# Antibody substitutions against an amine oxidase domain-containing protein

The target, from an Actinomycetes amine oxidase domain-containing protein: MGGQLLRTAYAEPRLRQLFPWVGMAELHFSRCTEPRWTWDIPFIAPMMGGGFFVGGPSRSQSVGPAPTAEAAIAMVVERLPPDCGRAFVGTPEELAEKEQSE

The starting antibody Fv: VH: QVQLVQSGAEVKKPGASVKVSCKAFGYNLTYHIMHWVRQAPGQGLEWVGWINPNLRLINYAQKFQGRVTMTRDTSISTAYMELSRLRSDDTAVYYCARYDSKDQALDIWGQGTMVTVSS VL: DIQMTQSPSSVSASVGDRVTIACRASESIGYALNWYQQRPGKAPQLLIYAASRLQSGVPSRFSGSGSGTDFTLTINSLQPEDFATYYCQQVGSDTATFGGGTKLEIK

Backbone model:
């Protein structure tokens, strides 16, 4: 479950460059490497009995179920922010400051 | 204001079950994972498990597998923890606590529910 | 399962002292480490999250540091109201286990 999902995410070039983190069985992707992470990309959770749920970016938002890890990853990739490149080494606050000064 | 209010103290005999309630005020219960944590008298905090807001995932600490059930009723903003086949060493204060996934921390705690298991 | 080892189990110190409490995880948890303060008869309260970030309203004399497996809570100028028990907690997996606690007694 976790192993297959993580391997599938790593195989995806657009997600491999982001910072993955897992909390309470949810796989998140951050545009920075240090907490509290960015929170602008959908997350994936496994479901009891198989398959995955894709939610977010906010807790009140839902994308929907996916029958496979590959399908769940594709749903996340489809919803990446437009300038989503290699994760910034730093905190989300530092990233925001860098983006404002540039 | 955000708060968690738990049901009152319980006294049970060994072999019985207990169901503790935790009512959420000031936020939508389904937006945050809820943790349950217990503390035996004079002892430290022991994680019991968590329930995700859509009841898609539940995770229990291994020592409670098969004896604990975590549920919720969103219509009354209430989470529940039920512990069965009670033993005297289940005597503890049981806390519910809200998980803030952005900070990855238990930011709001209930007041605790004392459960006493004695013959 | 990730095991959390917290030391010391208790400490006595004077007002104004610097106190350091250690917490070690059995495997790397990155920065996913919280500290809680529990005063007698009260529910725990979040003190520090993400290893080093102070919760709103927490005095600046409290600080946290570390990453990976080794973490430290420091109180720099102990005050009478700091008499409490302190717990670390890992949240770096799908579990959320606590350290055994450190009881801080003021001399």
């Amino acid at each position: 479950m976790g192993g297959q999902l993580l391997r599938t995410a790593y195989a995806e070039p657009r997600l491999r460059q982001l910072f993955p983190w897992v909390g309470m069985a949810e796989l998140h992707f951050s545009r920075c490497t240090e907490p509290r992470w960015t929170w602008d990309i959908p997350f994936i959770a496994p479901m009891m009995g198989g398959g995955f749920f894709v939610g977010g970016p906010s807790r009140s938002q839902s994308v929907g179920p996916a029958p496979t890890a590959e399908a769940a990853i594709a749903m996340v990739v489809e919803r990446l922010p437009p300038d989503c490149g290699r994760a910034f080494v730093g905190t989300p606050e530092e990233l925001a400051e860098k983006e404002q000064s540039e | 204001q955000v708060q968690l209010v738990q049901s009152g103290a319980e006294v049970k005999k060994p072999g019985a079950s207990v169901k503790v309630s935790c009512k959420a005020f000031g936020y939508n219960l389904t937006y945050h994972i809820m943790h349950w944590v217990r503390q035996a008298p004079g002892q430290g905090l022991e994680w019991v498990g968590w329930i995700n807001p859509n009841l898609r995932l539940i995770n229990y600490a291994q020592k409670f597998q098969g004896r604990v059930t975590m549920t919720r009723d969103t219509s009354i903003s209430t989470a529940y923890m039920e512990l069965s086949r009670l033993r005297s060493d289940d005597t503890a204060v049981y806390y519910c606590a809200r998980y803030d996934s952005k900070d990855q921390a238990l930011d709001i705690w209930g007041q605790g529910t004392m459960v006493t298991v004695s013959s | 399962d990730i095991q959390m080892t917290q030391s010391p189990s208790s400490v006595s110190a004077s007002v104004g002292d610097r106190v350091t409490i250690a917490c070690r995880a059995s495997e790397s948890i990155g920065y996913a480490l919280n500290w809680y303060q529990q005063r007698p008869g009260k529910a725990p309260q979040l003190l520090i999250y993400a290893a080093s970030r102070l919760q709103s309203g927490v005095p600046s004399r409290f600080s946290g540091s570390g990453s990976g497996t080794d973490f430290t809570l420091t109180i720099n100028s102990l005050q009478p109201e700091d008499f409490a028990t302190y717990y670390c907690q890992q949240v770096g997996s799908d579990t959320a286990t606590f350290g055994g606690g450190t009881k801080l007694e003021i001399k």

Antibody residues carry H: for the heavy chain or L: for the light, and target residues have no prefix. Numbering is sequential along each chain. All structures and binding outcomes here are computed predictions, not laboratory measurements.

The starting antibody surrounds the target's M24 with side chains from both chains. The light chain also lies against the loop holding P35 and R36, while CDR-H3 reaches W21, R36, W39 and R59. Each design is built from and compared with the running best, initially this antibody.

## The CDR3 loops and the surroundings of M24

Design 1. H:K102 sits near R36, another positive charge, and L:V91 rests against M24. What does H:K102→V/L:V91→N do?

Prediction: Predicted binding is reduced, and the start remains the running best. The antibody cannot be placed reliably, so its contacts are unknown. A polar asparagine may suit methionine poorly, but either substitution could be responsible.

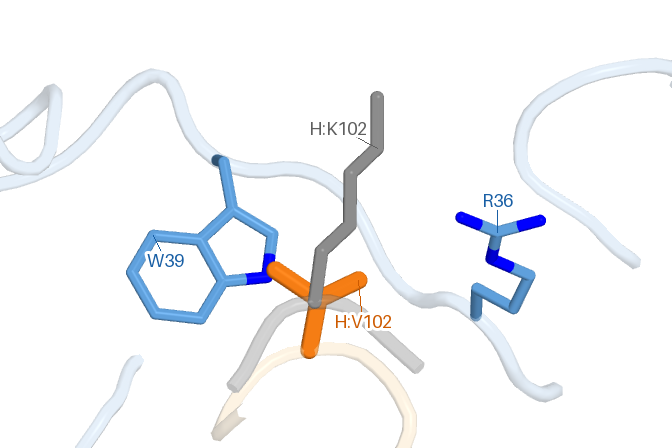
H:K102→V near R36 and W39, with the old side chain gray, the new one orange and target residues blue. Throughout, dashed lines are the polar contacts of just the one model drawn; the text follows the consensus of the predictions, so the two can differ.

Design 2. L:D94, in CDR-L3, lies against M24 and A25. How does L:D94→F fare?

Prediction: It reduces predicted binding and is dropped. The modelled arrangement is too uncertain to interpret, though the ring may need more room than aspartate does.

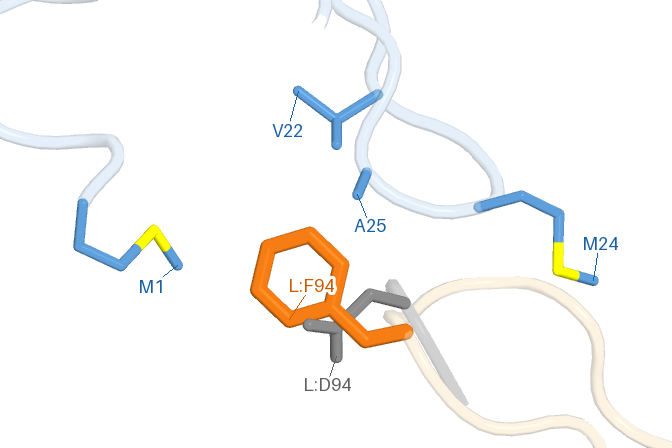
L:D94→F with M1, V22, M24 and A25.

Design 3. In the same loop, L:A96 only grazes M24. What follows from L:A96→L?

Prediction: Predicted binding is reduced, so alanine stays. No dependable complex emerges. One possibility is that leucine crowds the residues around M24.

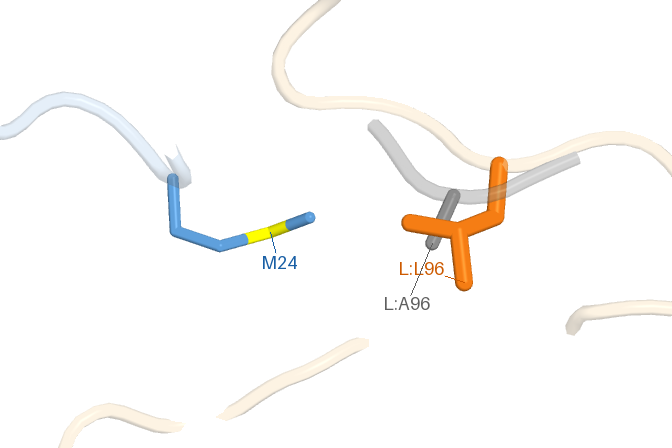
L:A96→L beside M24.

Design 4. H:W50, in CDR-H2, contacts M24 and A25. What is the effect of H:W50→L?

Prediction: This reduces predicted binding, and the start is retained. The antibody's placement is again uncertain. Methionine often packs well against aromatic faces, and leucine's lack of one may explain the loss.

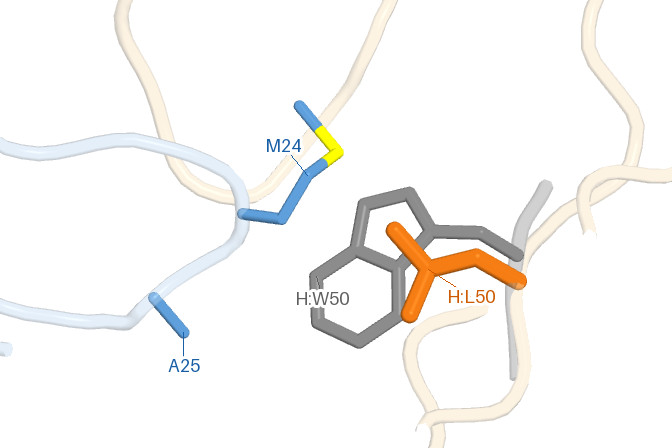
H:W50→L with M24 and A25.

## CDR-H2 and the P35–R36 loop

Design 5. H:L55, in CDR-H2, has no consistent target contact, and H:K102 is close to R36. How does H:L55→I/H:K102→R compare?

Prediction: Predicted binding is improved, and both substitutions enter the running best. H:I55 meets F53. H:R102 packs against R36 despite their like charges, while H:D103 stops packing there. Arginine's flat guanidinium group can stack on another, which may help, but the gain cannot be assigned to either substitution alone.

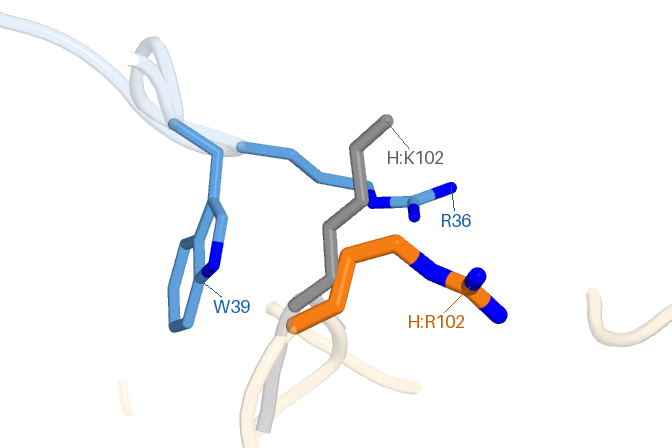
H:K102→R with R36 and W39.

Design 6. L:Y31, in CDR-L1, rests on P35. What happens with L:Y31→W?

Prediction: The larger ring reduces predicted binding, so tyrosine stays. Tryptophan still touches P35, but elsewhere H:L57 loses contact with P46. The extra bulk may shift how the antibody sits.

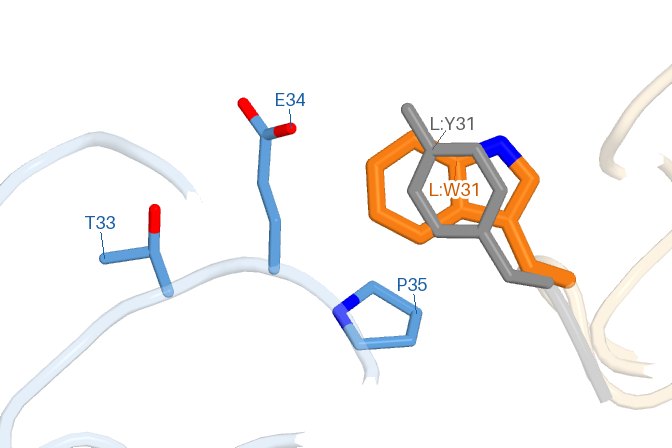
L:Y31→W beside T33, E34 and P35.

Design 7. H:R56, in CDR-H2, makes only glancing contact with M48. What does H:R56→G do?

Prediction: Predicted binding is improved, and glycine is carried forward. Contact with M48 remains marginal, so the contacts do not explain the gain. Glycine may allow the loop a more comfortable backbone shape.

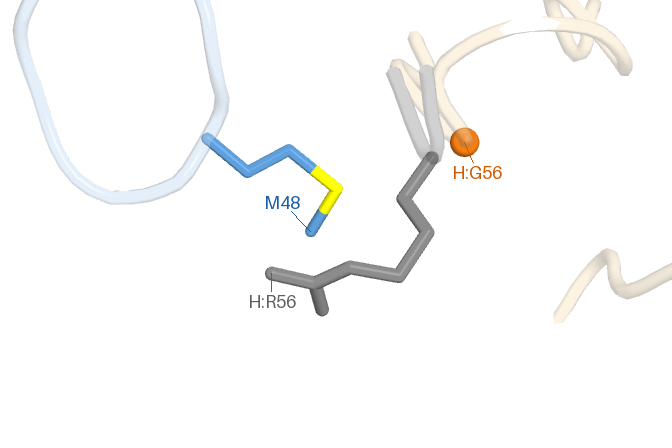
H:R56→G near M48.

Design 8. H:D103 lies against R36 and forms a salt bridge with it, while L:T95 brushes M24. How does H:D103→I/L:T95→E fare?

Prediction: Predicted binding is greatly reduced, and neither substitution is kept. Isoleucine hardly reaches R36, H:R102 is no longer near that charge, and L:E95 only skims M24. Losing the salt bridge is a likely cause, although a new charge near M24 could contribute.

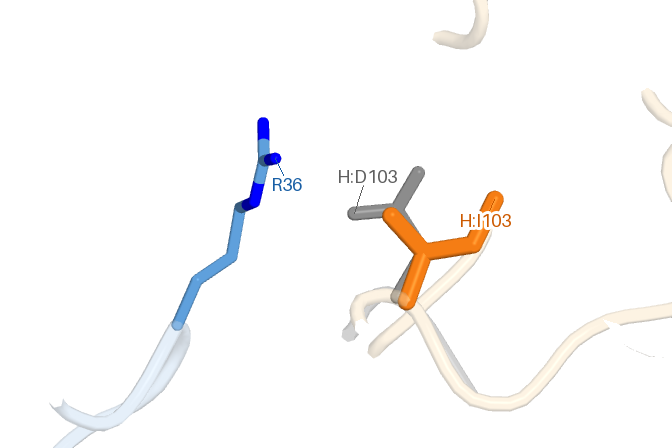
H:D103→I beside R36.

Design 9. H:I55 touches F53, and L:A50, in CDR-L2, touches P35. What comes of H:I55→L/L:A50→Y?

Prediction: The pair sharply reduces predicted binding and is set aside. Leucine still meets F53, and tyrosine reaches P35 and W37. Salt bridges appear between H:D100 and R36 and between L:R53 and E34, but L:Y49 stops packing against R36. The bulky tyrosine may force a poorer arrangement despite the added contacts, though its effect is not isolated.

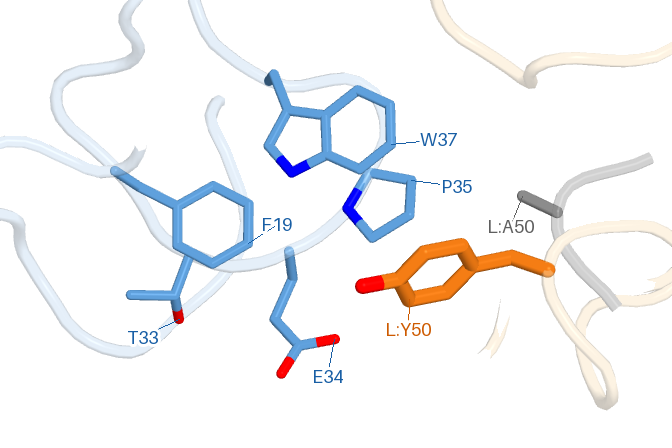
L:A50→Y with F19, T33, E34, P35 and W37.

## CDR-H3 and the target's tryptophans

Design 10. H:W50 contacts M24 and A25, while H:S101 touches W39 and hydrogen-bonds to R59. What is the effect of H:W50→F/H:S101→T?

Prediction: With predicted binding improved, this becomes the running best. Phenylalanine gives up A25 but keeps an aromatic face against M24, which leucine in design 4 cannot offer. Threonine preserves serine's contacts and adds W21, plausibly through its extra methyl group. Either substitution, or both, may supply the gain.

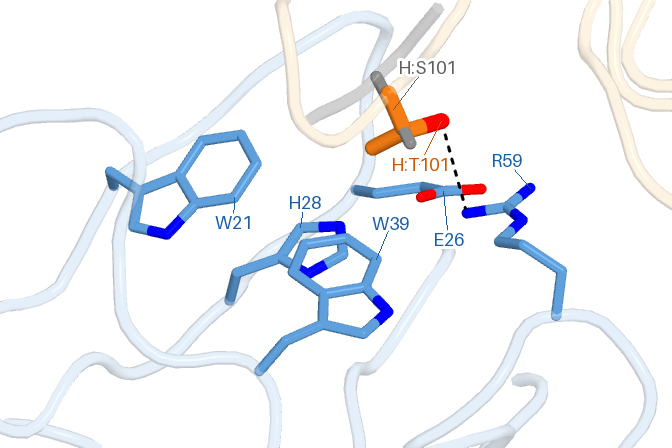
H:S101→T among W21, E26, H28, W39 and R59.

Design 11. H:R102 now lies against R36 and W39 and hydrogen-bonds to the backbone of R36 and W37. H:Q104 touches W21 and hydrogen-bonds to W37. What does H:R102→E/H:Q104→P do?

Prediction: Predicted binding is reduced, and the running best stands. Glutamate retains only W39, and proline makes no lasting contact. The lost hydrogen bonds and packing probably outweigh any relief of charge repulsion, and proline may also reshape the loop.

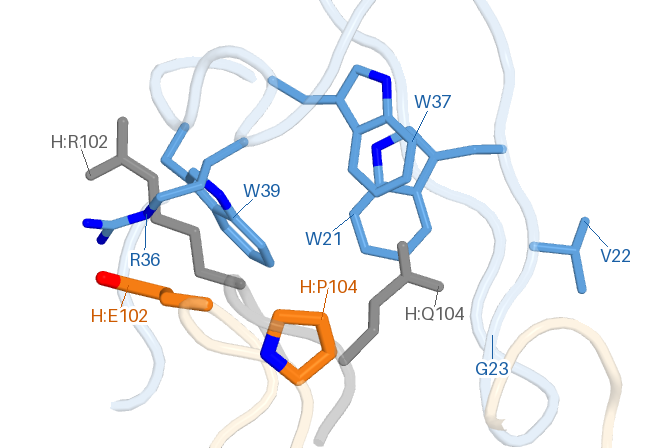
H:R102→E/H:Q104→P with W21, R36, W37 and W39.

Design 12. H:R102 starts with those same contacts. L:R53 touches R36, hydrogen-bonds to the P35 backbone and forms a salt bridge with E93. How does H:R102→E/L:R53→Y compare?

Prediction: Predicted binding is essentially unchanged, and the pair is not adopted. This time glutamate forms a salt bridge with R36 while touching W39. Tyrosine keeps the P35 and R36 contacts but loses E93. L:Y49 gains a hydrogen bond to R36, whereas H:T101 leaves W21 and L:A50 leaves P35. Gains and losses appear to balance.

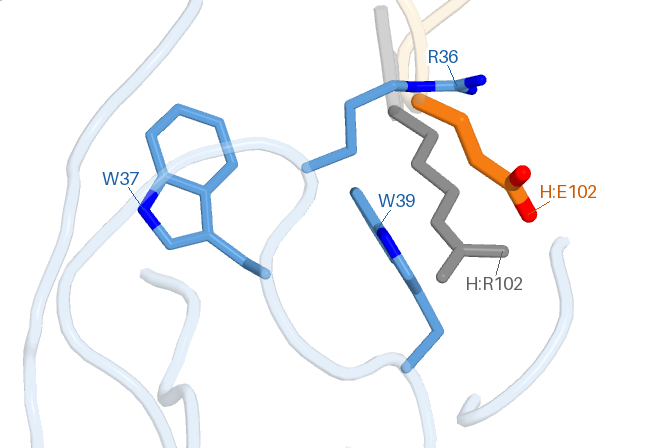
H:R102→E beside R36, W37 and W39.

Design 13. H:R102 again engages R36, W37 and W39, and L:Y31 rests on P35. What follows from H:R102→K/L:Y31→R?

Prediction: Together they reduce predicted binding, so both are dropped. Lysine still lies against R36 and W39, keeping the like charge but losing the backbone hydrogen bonds. L:R31 holds P35 and adds a salt bridge with E34. That bridge seemingly cannot repay the loss of the hydrogen bonds, the tyrosine ring, or both.

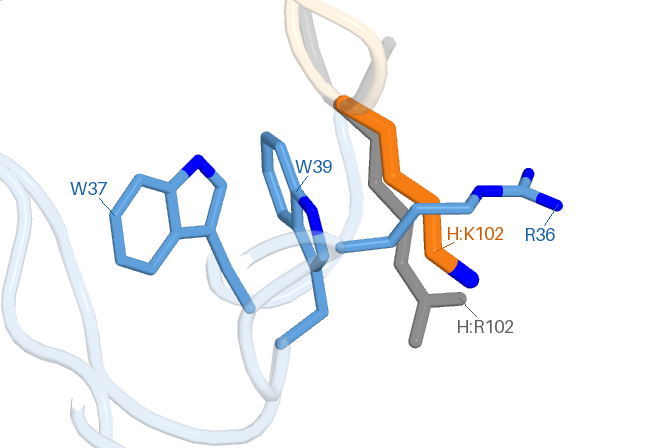
H:R102→K beside R36, W37 and W39.

## The pocket around M24

Design 14. H:I33, in CDR-H1, sits against M24, while L:S93, in CDR-L3, lightly touches G23 and M24. What happens with H:I33→L/L:S93→G?

Prediction: Predicted binding is reduced, leaving the running best in place. Leucine reaches R59 as well as M24, and glycine makes a backbone hydrogen bond with M24, but H:N52 loses its hydrogen bond to E26. Either substitution may disturb the fit around the pocket.

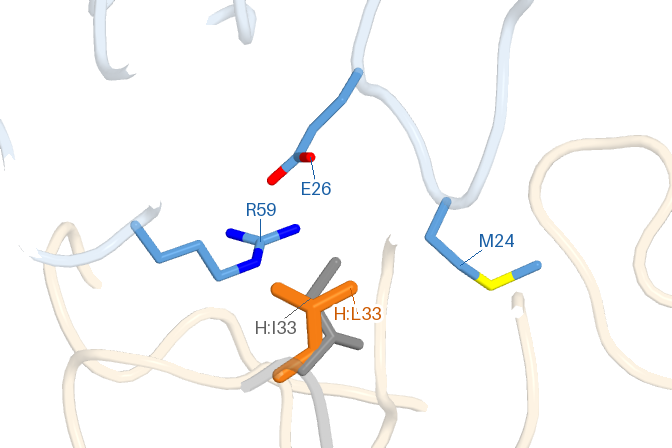
H:I33→L with M24, E26 and R59.

Design 15. H:Y99, in CDR-H3, also lies against M24. How does H:Y99→V fare?

Prediction: Predicted binding is greatly reduced, so tyrosine stays. Valine still touches M24, H:I33 gains contact with R59, and hydrogen bonds form from L:Y31 to E34 and between the L:S93 and M24 backbones. However, H:Y31 loses its packing and backbone hydrogen bond with R59, and H:N52 loses E26. The tyrosine ring probably fills the pocket and supports neighbouring loops in a way valine cannot.

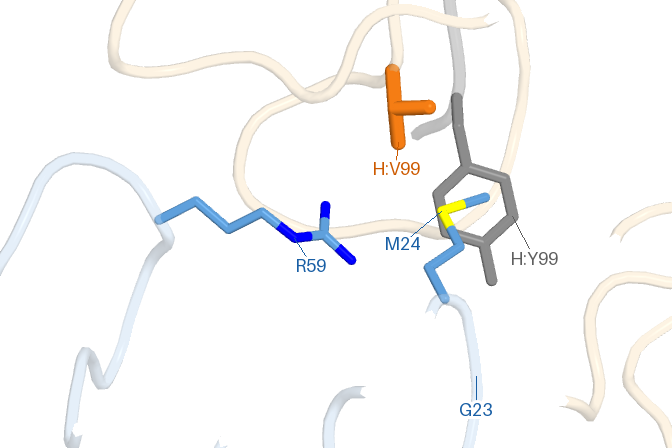
H:Y99→V with G23, M24 and R59.

## The whole interface

The overall best is design 10, carrying H:W50→F/H:L55→I/H:R56→G/H:S101→T/H:K102→R. Its predicted binding is greatly improved over the start, and its interface is modelled with confidence.

Its sequence: VH: QVQLVQSGAEVKKPGASVKVSCKAFGYNLTYHIMHWVRQAPGQGLEWVGFINPNIGLINYAQKFQGRVTMTRDTSISTAYMELSRLRSDDTAVYYCARYDTRDQALDIWGQGTMVTVSS VL: DIQMTQSPSSVSASVGDRVTIACRASESIGYALNWYQQRPGKAPQLLIYAASRLQSGVPSRFSGSGSGTDFTLTINSLQPEDFATYYCQQVGSDTATFGGGTKLEIK

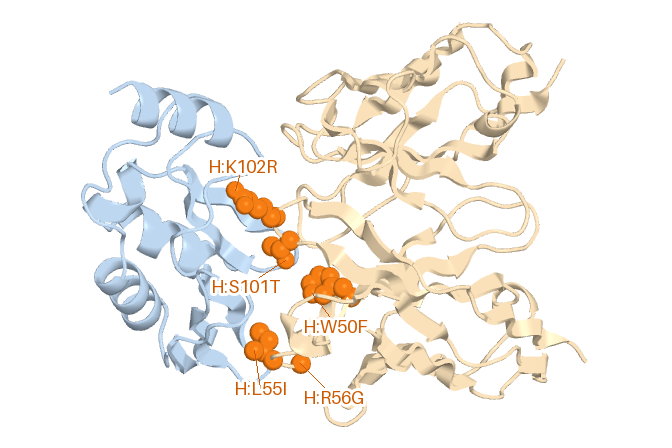
The final complex, with the target pale blue, the antibody pale orange and side chains that differ from the start as orange spheres.

Against this target, the predictions favor a pocket for M24 with aromatic rings at H:F50 and H:Y99, alongside H:I33, H:H35 and L:V91. In CDR-H3, they favor the small hydroxyl-bearing H:T101 among W21, W39 and R59, the acidic H:D103 against R36, and the amide of H:Q104 by W37. H:R102 suits the R36–W37 backbone, although glutamate does about as well when paired with L:Y53. These preferences from H:T101 to H:Q104 all rest on paired substitutions.

At the edges, the predictions favor tyrosine at L:Y31 and the small L:A50 against P35, with glycine at H:G56 among the hydrophobic CDR-H2 residues that meet P46, M48 and F53. They argue against stripping aromatic rings from the M24 pocket, placing bulky side chains at L:D94 or L:A96, enlarging the residues against P35 and, less certainly, giving up the H:D103 salt bridge.